The target was bacterial holo-[acyl-carrier-protein] synthase, the enzyme that attaches a phosphopantetheine arm to acyl carrier protein. Its site was mostly helical, with a short stretch of strand and a loop alongside, and mixed hydrophobic side chains with charged ones.

Target sequence: MVKGVGIDIVSVKRIEKILNTYGYRFIKRILSDSELKELEKKGNTAEFLAGRFAVKEAITKTLDKATPFNQIEIIYNENSKPMVRNFPDIFISISHEKDFAIAVAIRVKI

Starting minibinder, 93 residues: MPETLEEADRFYRETAESPGDYYFRLGEFAWALGDREAFLAIFNELLDRAAELGEPVEEARAAAEVADPQEAWFLLFHAENPLDDAEERRRRQ

Here is the predicted structure of the unmutated complex.
């Protein structure tokens, strides 16, 4: 049974502008420590952050408690699909189109 | 983790890294609860503190009245840094 659904869309260009102004201060508000290490390996910061902002906003819409974005940890299973650490009842997907990132989160009753 | 705005206020007063961090965390919490009135009150208090330190705040106040969730998040972040920078300058003088 579905308990909640969240969706969000984020402009990569908007993220890029904020990054150019605030740099690492902005990144630390969005990413967990493990995700900061992941970002160092990727090299396209604005696209990565846009996806993580979108999915964390979508996740937040399904939660009963306010949770800071940098305490929501995105990890990968053995099939390289993204998951939310410590939330086995939340399923997510992230998609990118050149100028936007879009994400969905679905919370189910287990 | 705090479950109510009142608990969050007490928690962040003790744990925030700076005045800007306190307002950001509390505002983020209020927004995530869906409590727009609390969010606007927190945001305007942050702007009052920044204005007392000489920061221009009128554009940010106007934007907060029409903010969607994504824009509200960015507004908190934009306001946080000027407040912390202004507080740092005051302490040095």
């Amino acid at each position: 049974m579905v308990k909640g659904v969240g969706i969000d869309i984020v402009s990569v260009k908007r993220i890029e502008k904020i990054l150019n102004t605030y740099g690492y201060r902005f990144i630390k508000r969005i990413l967990s420590d493990s995700e900061l290490k992941e970002l160092e390996k990727k090299g396209n910061t604005a696209e990565f952050l846009a996806g993580r902002f979108a999915v964390k906003e979508a996740i937040t819409k399904t939660l009963d408690k306010a949770t800071p974005f940098n305490q929501i940890e995105i990890i990968y299973n053995e099939n390289s699909k993204p998951m939310v650490r410590n939330f086995p009842d939340i399923f997510i997907s992230i998609s990118h189109e050149k100028d936007f990132a879009i994400a969905v989160a679905i919370r189910v009753k287990i | 983790m705090p479950e109510t705005l009142e608990e969050a206020d007490r928690f962040y007063r003790e744990t925030a890294e700076s005045p800007g961090d306190y307002y950001f965390r509390l505002g983020e919490f209020a927004w995530a609860l869906g409590d727009r009135e609390a969010f606007l009150a927190i945001f305007n208090e942050l702007l009052d503190r920044a204005a007392e330190l000489g920061e221009p705040v009128e554009e940010a106040r106007a934007a907060a009245e029409v903010a969607d969730p994504q824009e509200a998040w960015f507004l908190l972040f934009h306001a946080e840094n000027p407040l912390d920078d202004a507080e740092e300058r005051r302490r040095r003088q």

Every structure here was computed and every outcome inferred from those models, with nothing measured in the lab.

At the start, the binder's helix 5 laid Trp73, Phe74 and Phe77 against a target patch that included Ile18, Phe26, Ile30 and Phe53. Helix 2 met the target's Arg29 and the loop around Ala66 and Pro68. Each design was made from the best one so far, the incumbent, and compared with it.

E71K with N81H yielded a binder predicted to grip the target less firmly than the starting design. The binder's Glu71 had formed a salt bridge with target Arg14, while Asn81 had rested on target Tyr22 and hydrogen-bonded to Arg25. The variant could not be placed reliably. A lysine facing an arginine is a plausible liability, but the histidine may also have contributed.

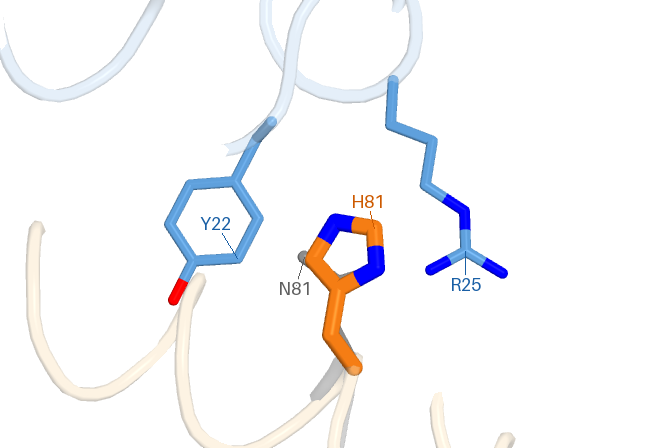
N81H laid onto the earlier pose near target Tyr22 and Arg25, with the old side chain gray, the new one orange and target residues blue. Dashes in these pictures mark polar contacts in a single prediction; the description keeps to bonds found in a majority of the models.

Introduced together, F74N and F77W were a setback for predicted binding. Both binder phenylalanines had nestled against target Ile18 and Phe26, with Phe74 also reaching Ile15 and Phe53. No dependable arrangement emerged afterwards. Asparagine presumably suited that greasy surface poorly, and tryptophan may have been too bulky.

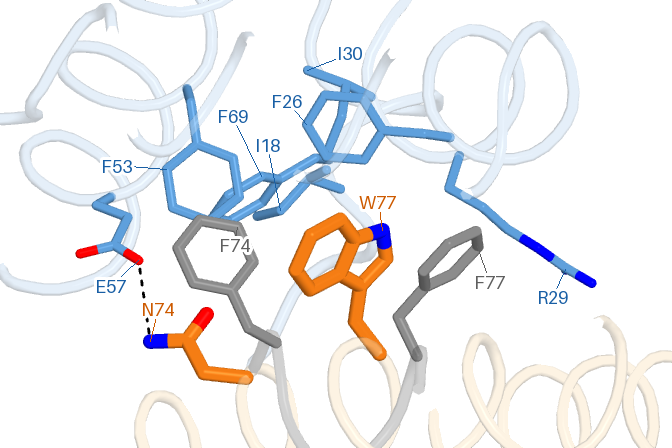
F77W and F74N with target Ile18, Phe26, Arg29, Ile30, Phe53, Glu57 and Phe69.

After D85R, the computed affinity for the target was lower. The binder's Asp85 had paired with target Arg25, so the substitution probably turned an attraction into a repulsion, although the new complex was too uncertain to show it.

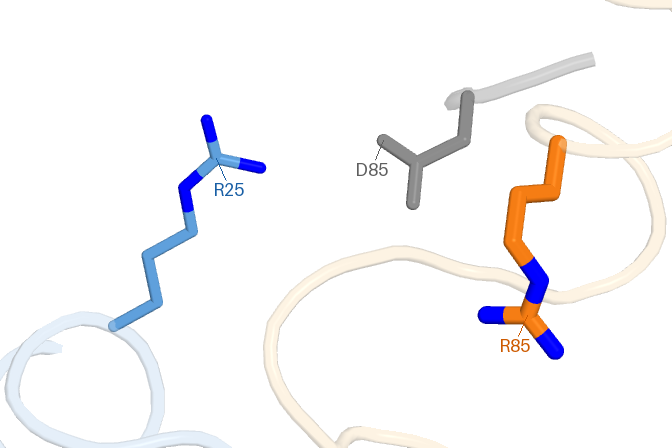
D85R beside target Arg25.

The modeling suggested that Q70I loosened binding relative to the incumbent. The binder's Gln70 had touched target Val10 and hydrogen-bonded to Arg14 and the backbone of Ile9. An isoleucine side chain cannot make such bonds, which may be why the variant found no convincing placement.

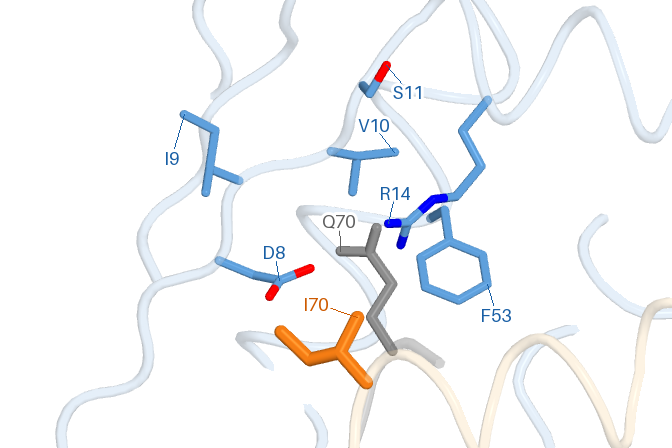
Q70I laid onto the earlier pose, with target Asp8, Ile9, Val10, Ser11, Arg14 and Phe53.

F24W gave a binder expected to hold the target less firmly than the incumbent. The binder's Phe24 had lain against target Arg29. The larger ring may have crowded that arginine, but the variant's position was too poorly defined to tell.

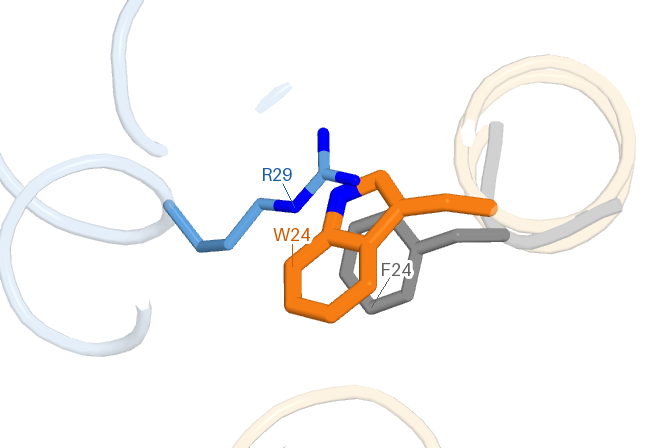
F24W superimposed on the earlier pose beside target Arg29.

E28D with A72L was a large improvement for predicted binding, and this design became the incumbent. The binder's Asp28 leaned on target Pro68 as the glutamate had, and position 72 made no steady target contact before or after. The visible gain came elsewhere, as binder Trp31 settled against target Glu57, Thr60 and Phe69. The shorter acid may have made room, or the leucine may have adjusted how the binder's helices sat together.

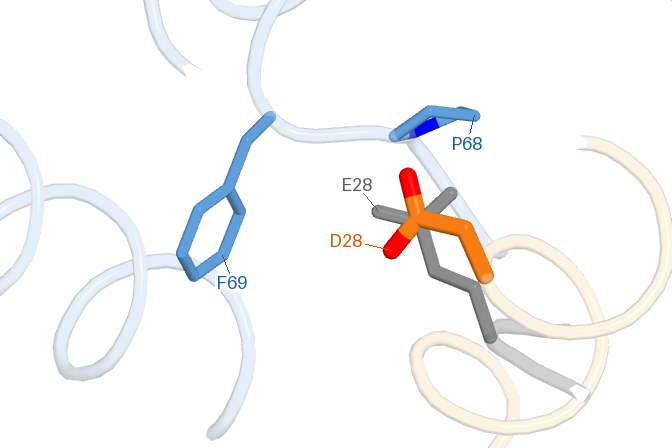
E28D with target Pro68 and Phe69.

After D21L, the predicted affinity was far lower than the new incumbent's. The binder's Asp21 had made a salt bridge with target Arg29, which the leucine only grazed. Binder Trp31 also left target Thr60, and binder His78 lost its hydrogen bond to target Tyr22. The charge pair therefore seemed to help seat the wider interface.

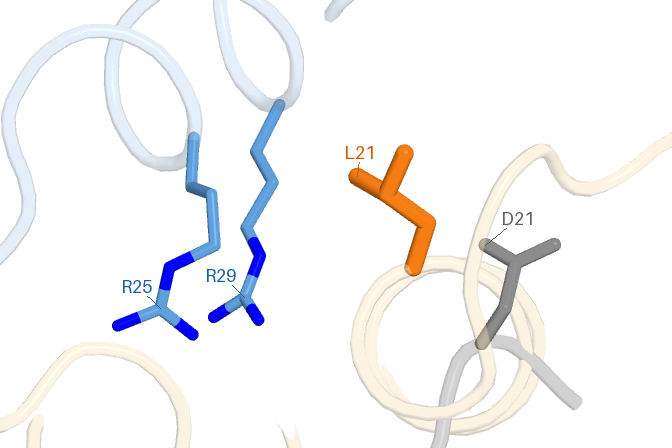
D21L with target Arg25 and Arg29.

The models indicated that W31Q with E71Y greatly loosened binding, and they offered no trustworthy complex. The binder's Trp31 had covered target Glu57, Thr60 and Phe69, whereas Glu71 only brushed target Arg14 in this incumbent. Losing the tryptophan's packing could have hurt, as could adding a bulky tyrosine, and the two effects were not separated.

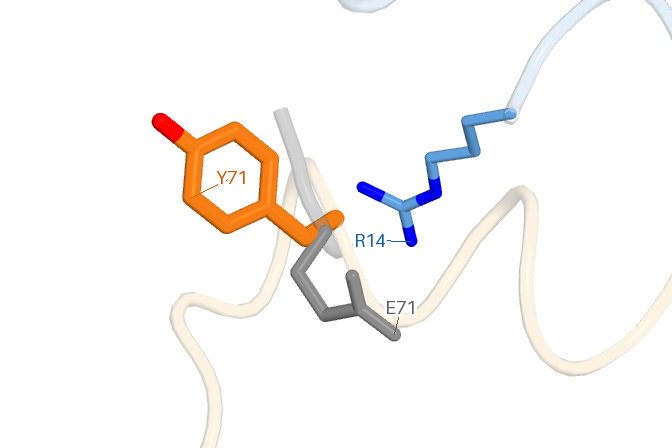
E71Y laid onto the earlier pose beside target Arg14.

D21E with N81M yielded a weaker predicted grip than the incumbent's. The binder's Glu21 kept the charge but lost the salt bridge to target Arg29, suggesting that side-chain length mattered too. Binder Met81 lay against target Arg25 as well as Tyr22, but the binder's Asp28 and His78 came away from target Pro68 and Tyr22, respectively.

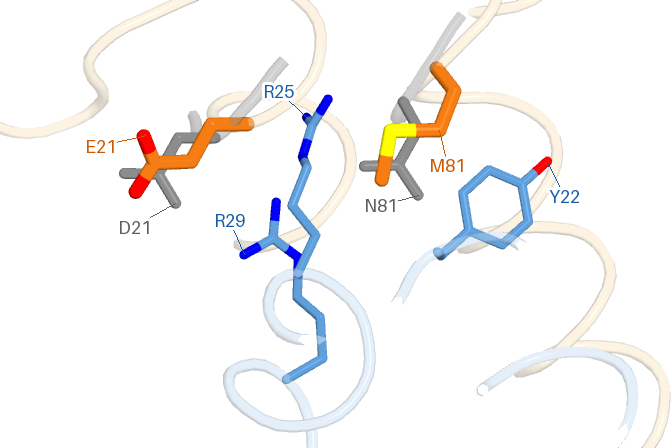
N81M and D21E with target Tyr22, Arg25 and Arg29.

Introduced on its own, W31K improved modeled binding and was carried forward. The binder gave up the tryptophan's packing for a salt bridge between Lys31 and target Glu57, so complementing that acid was apparently worth more than covering it. Binder Gln70 and Phe74 also gained contact with target Val10, and binder Glu88 paired with target Arg25. The design came out ahead even though its Asp28 slipped off target Pro68 and its His78 off target Tyr22.

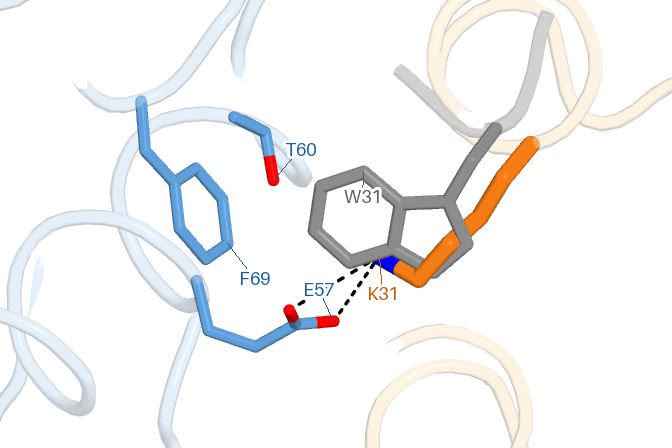
W31K with target Glu57, Thr60 and Phe69.

After F77M, the computed affinity fell below that of the Lys31 incumbent. The binder's Met77 still reached target Tyr22, Arg25, Phe26 and Arg29, but no longer Ile18. A flexible chain probably filled this space less completely than the flat ring, and a regained hydrogen bond from binder His78 to target Tyr22 did not compensate.

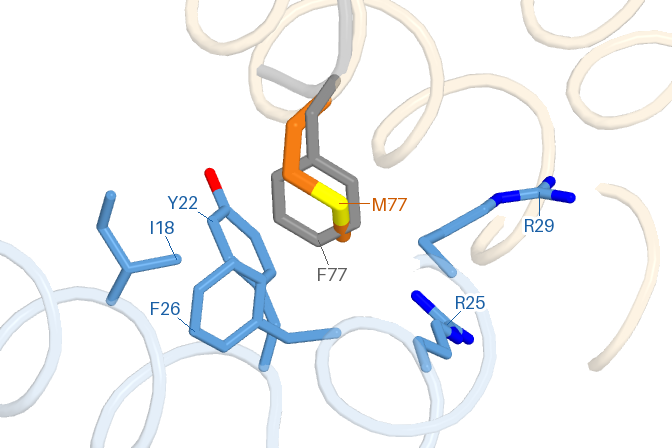
F77M among target Ile18, Tyr22, Arg25, Phe26 and Arg29.

The modeling suggested that E71K with D85K loosened binding sharply. The binder's Glu71 and Asp85 had formed salt bridges with target Arg14 and Arg25, respectively, and with both charges reversed no clear binding mode remained. Repulsion from those arginines would fit this result and both earlier designs that put a positive charge at either position.

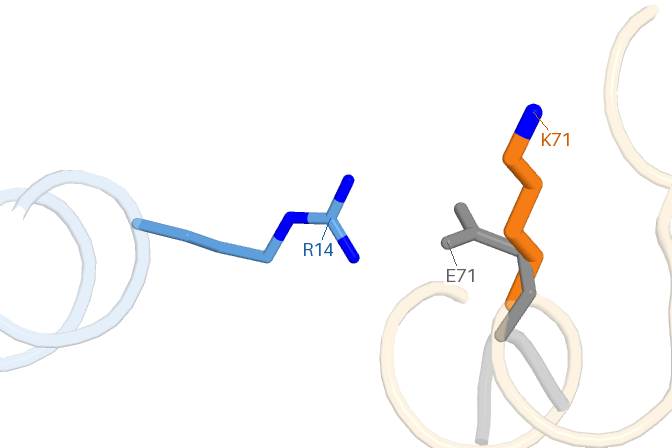
E71K beside target Arg14.

F77K produced a binder predicted to grip far less firmly than the incumbent, with no reliable placement on the target. The binder's Phe77 had sat against target Ile18, Tyr22 and Phe26, flanked by Arg25 and Arg29. Lysine likely both sacrificed hydrophobic packing and brought a positive charge near the arginines, which would explain why it fared worse than methionine.

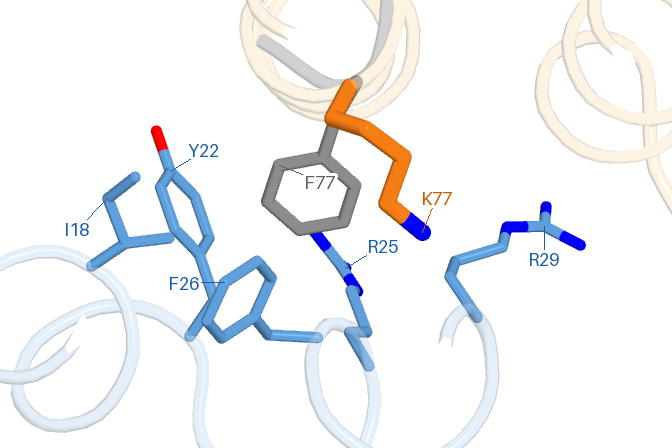
F77K laid onto the earlier pose among target Ile18, Tyr22, Arg25, Phe26 and Arg29.

H78Q with N81Q was a roughly neutral change for predicted binding, so the incumbent stayed. Binder position 78 shifted from target Ile18 to Tyr22, while Gln81 left Tyr22 but kept the hydrogen bond to target Arg25 and lay along it. Salt bridges from binder Glu17 to target Lys28, and from binder Asp85 and Glu88 to target Arg25, disappeared. Either the new packing offset them or they contributed little here.

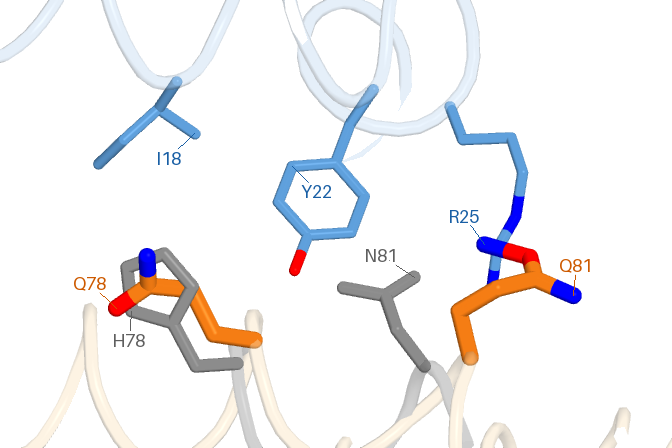
N81Q and H78Q with target Ile18, Tyr22 and Arg25.

After F29Y and A64P, the expected affinity was lower. The binder's Tyr29 met target Ala66 just as the phenylalanine had, and binder position 64 had no steady target contact either way. Proline can distort a helix, so a disturbed helix 4 might explain why the binder lost its packing on target Val10 and its salt bridge to Lys28, even as its His78 returned to target Tyr22. The tyrosine could not be ruled out.

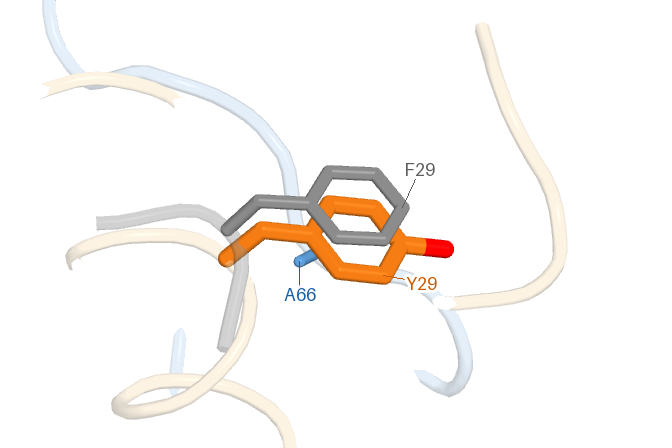
F29Y beside target Ala66.

The modeled complex suggested that E17N with E80D loosened binding greatly. The binder's Asn17 lost the salt bridge that Glu17 had made with target Lys28, while Asp80 preserved the one with target Arg29. The missing charge pair and the shorter reach may both have cost something, but the contacts did not fully explain so large a drop.

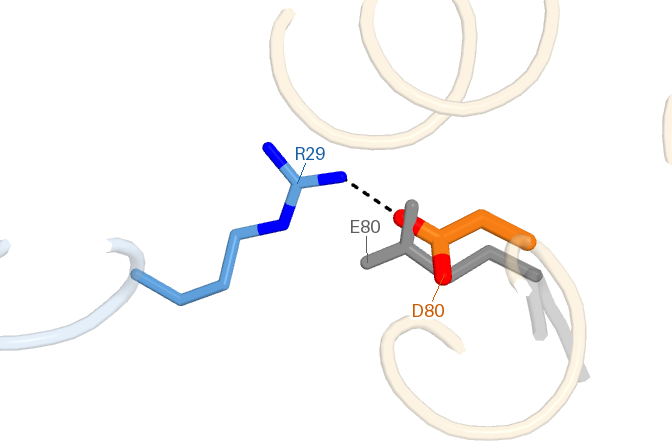
E80D beside target Arg29.

K31E with E88A yielded a binder predicted to hold on far less firmly than the incumbent. Binder Glu31 now put a negative charge next to target Glu57, and Ala88 could not pair with target Arg25. Contacts with target Lys28 and Val10 also went, although the binder's Glu80 picked up target Arg25 and its His78 regained Tyr22. Repulsion at position 31 was a likely cause, though it was not tested alone.

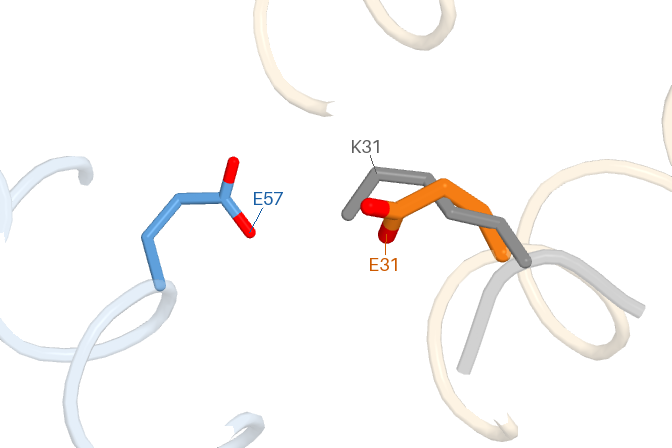
K31E beside target Glu57.

Introduced together, D28E and P82L improved predicted binding, and both were kept. The binder's Asp28 had scarcely reached target Pro68, whereas the restored glutamate rested on it and hydrogen-bonded to the backbone of Phe69. Binder Leu82, like the proline, made no steady target contact, but it may have made helix 5 more regular. Either substitution could have supplied the gain, which came despite losing the salt bridge from binder Glu88 to target Arg25.

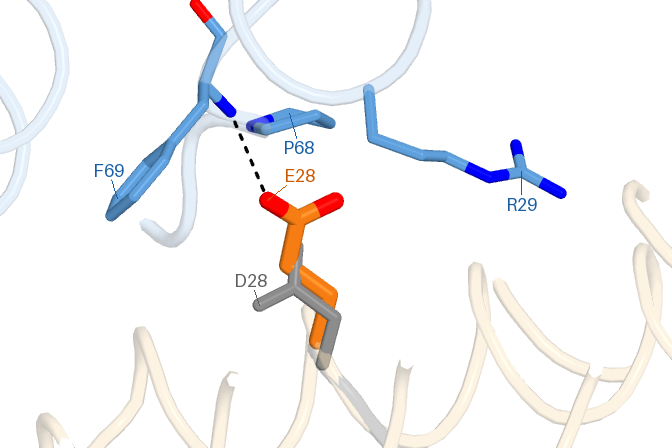
D28E with target Arg29, Pro68 and Phe69.

That design was the best overall, and was predicted to bind far better than the start. It carried W31K, A72L and P82L, with position 28 back at its original glutamate.

Final sequence: MPETLEEADRFYRETAESPGDYYFRLGEFAKALGDREAFLAIFNELLDRAAELGEPVEEARAAAEVADPQELWFLLFHAENLLDDAEERRRRQ

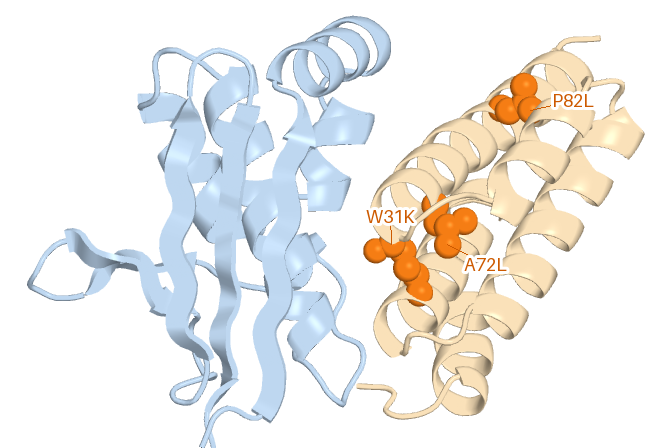
The whole final complex, with the target pale blue, the binder pale orange and the side chains that differ from the start as orange spheres.

For this target, the predictions favored an aromatic core on the binder's helix 5, with Trp73, Phe74 and Phe77 covering the target patch around Ile18, Phe26 and Phe53. The evidence was clearest at position 77, where phenylalanine beat both methionine and lysine, while Trp73 was never varied. Nearby, the models preferred the binder's hydrogen-bonding Gln70 to isoleucine against the target's strand, and its Phe24 to tryptophan against target Arg29.

Around that core, they favored charges matched to each neighbor. Single substitutions supported binder Asp21 opposite target Arg29, Asp85 opposite target Arg25 and Lys31 opposite target Glu57. Binder Glu17, Glu71 and Glu80 also paired with basic target residues, but were only changed alongside other positions. The binder's Leu72 and Leu82 arrived in improved designs without steady target contacts, so any benefit was probably indirect, and positions 78 and 81 together tolerated glutamine. The predictions argued against polar residues in the aromatic core, leucine in place of Asp21, positive charges facing the target's arginines and, less directly, an acid facing its Glu57.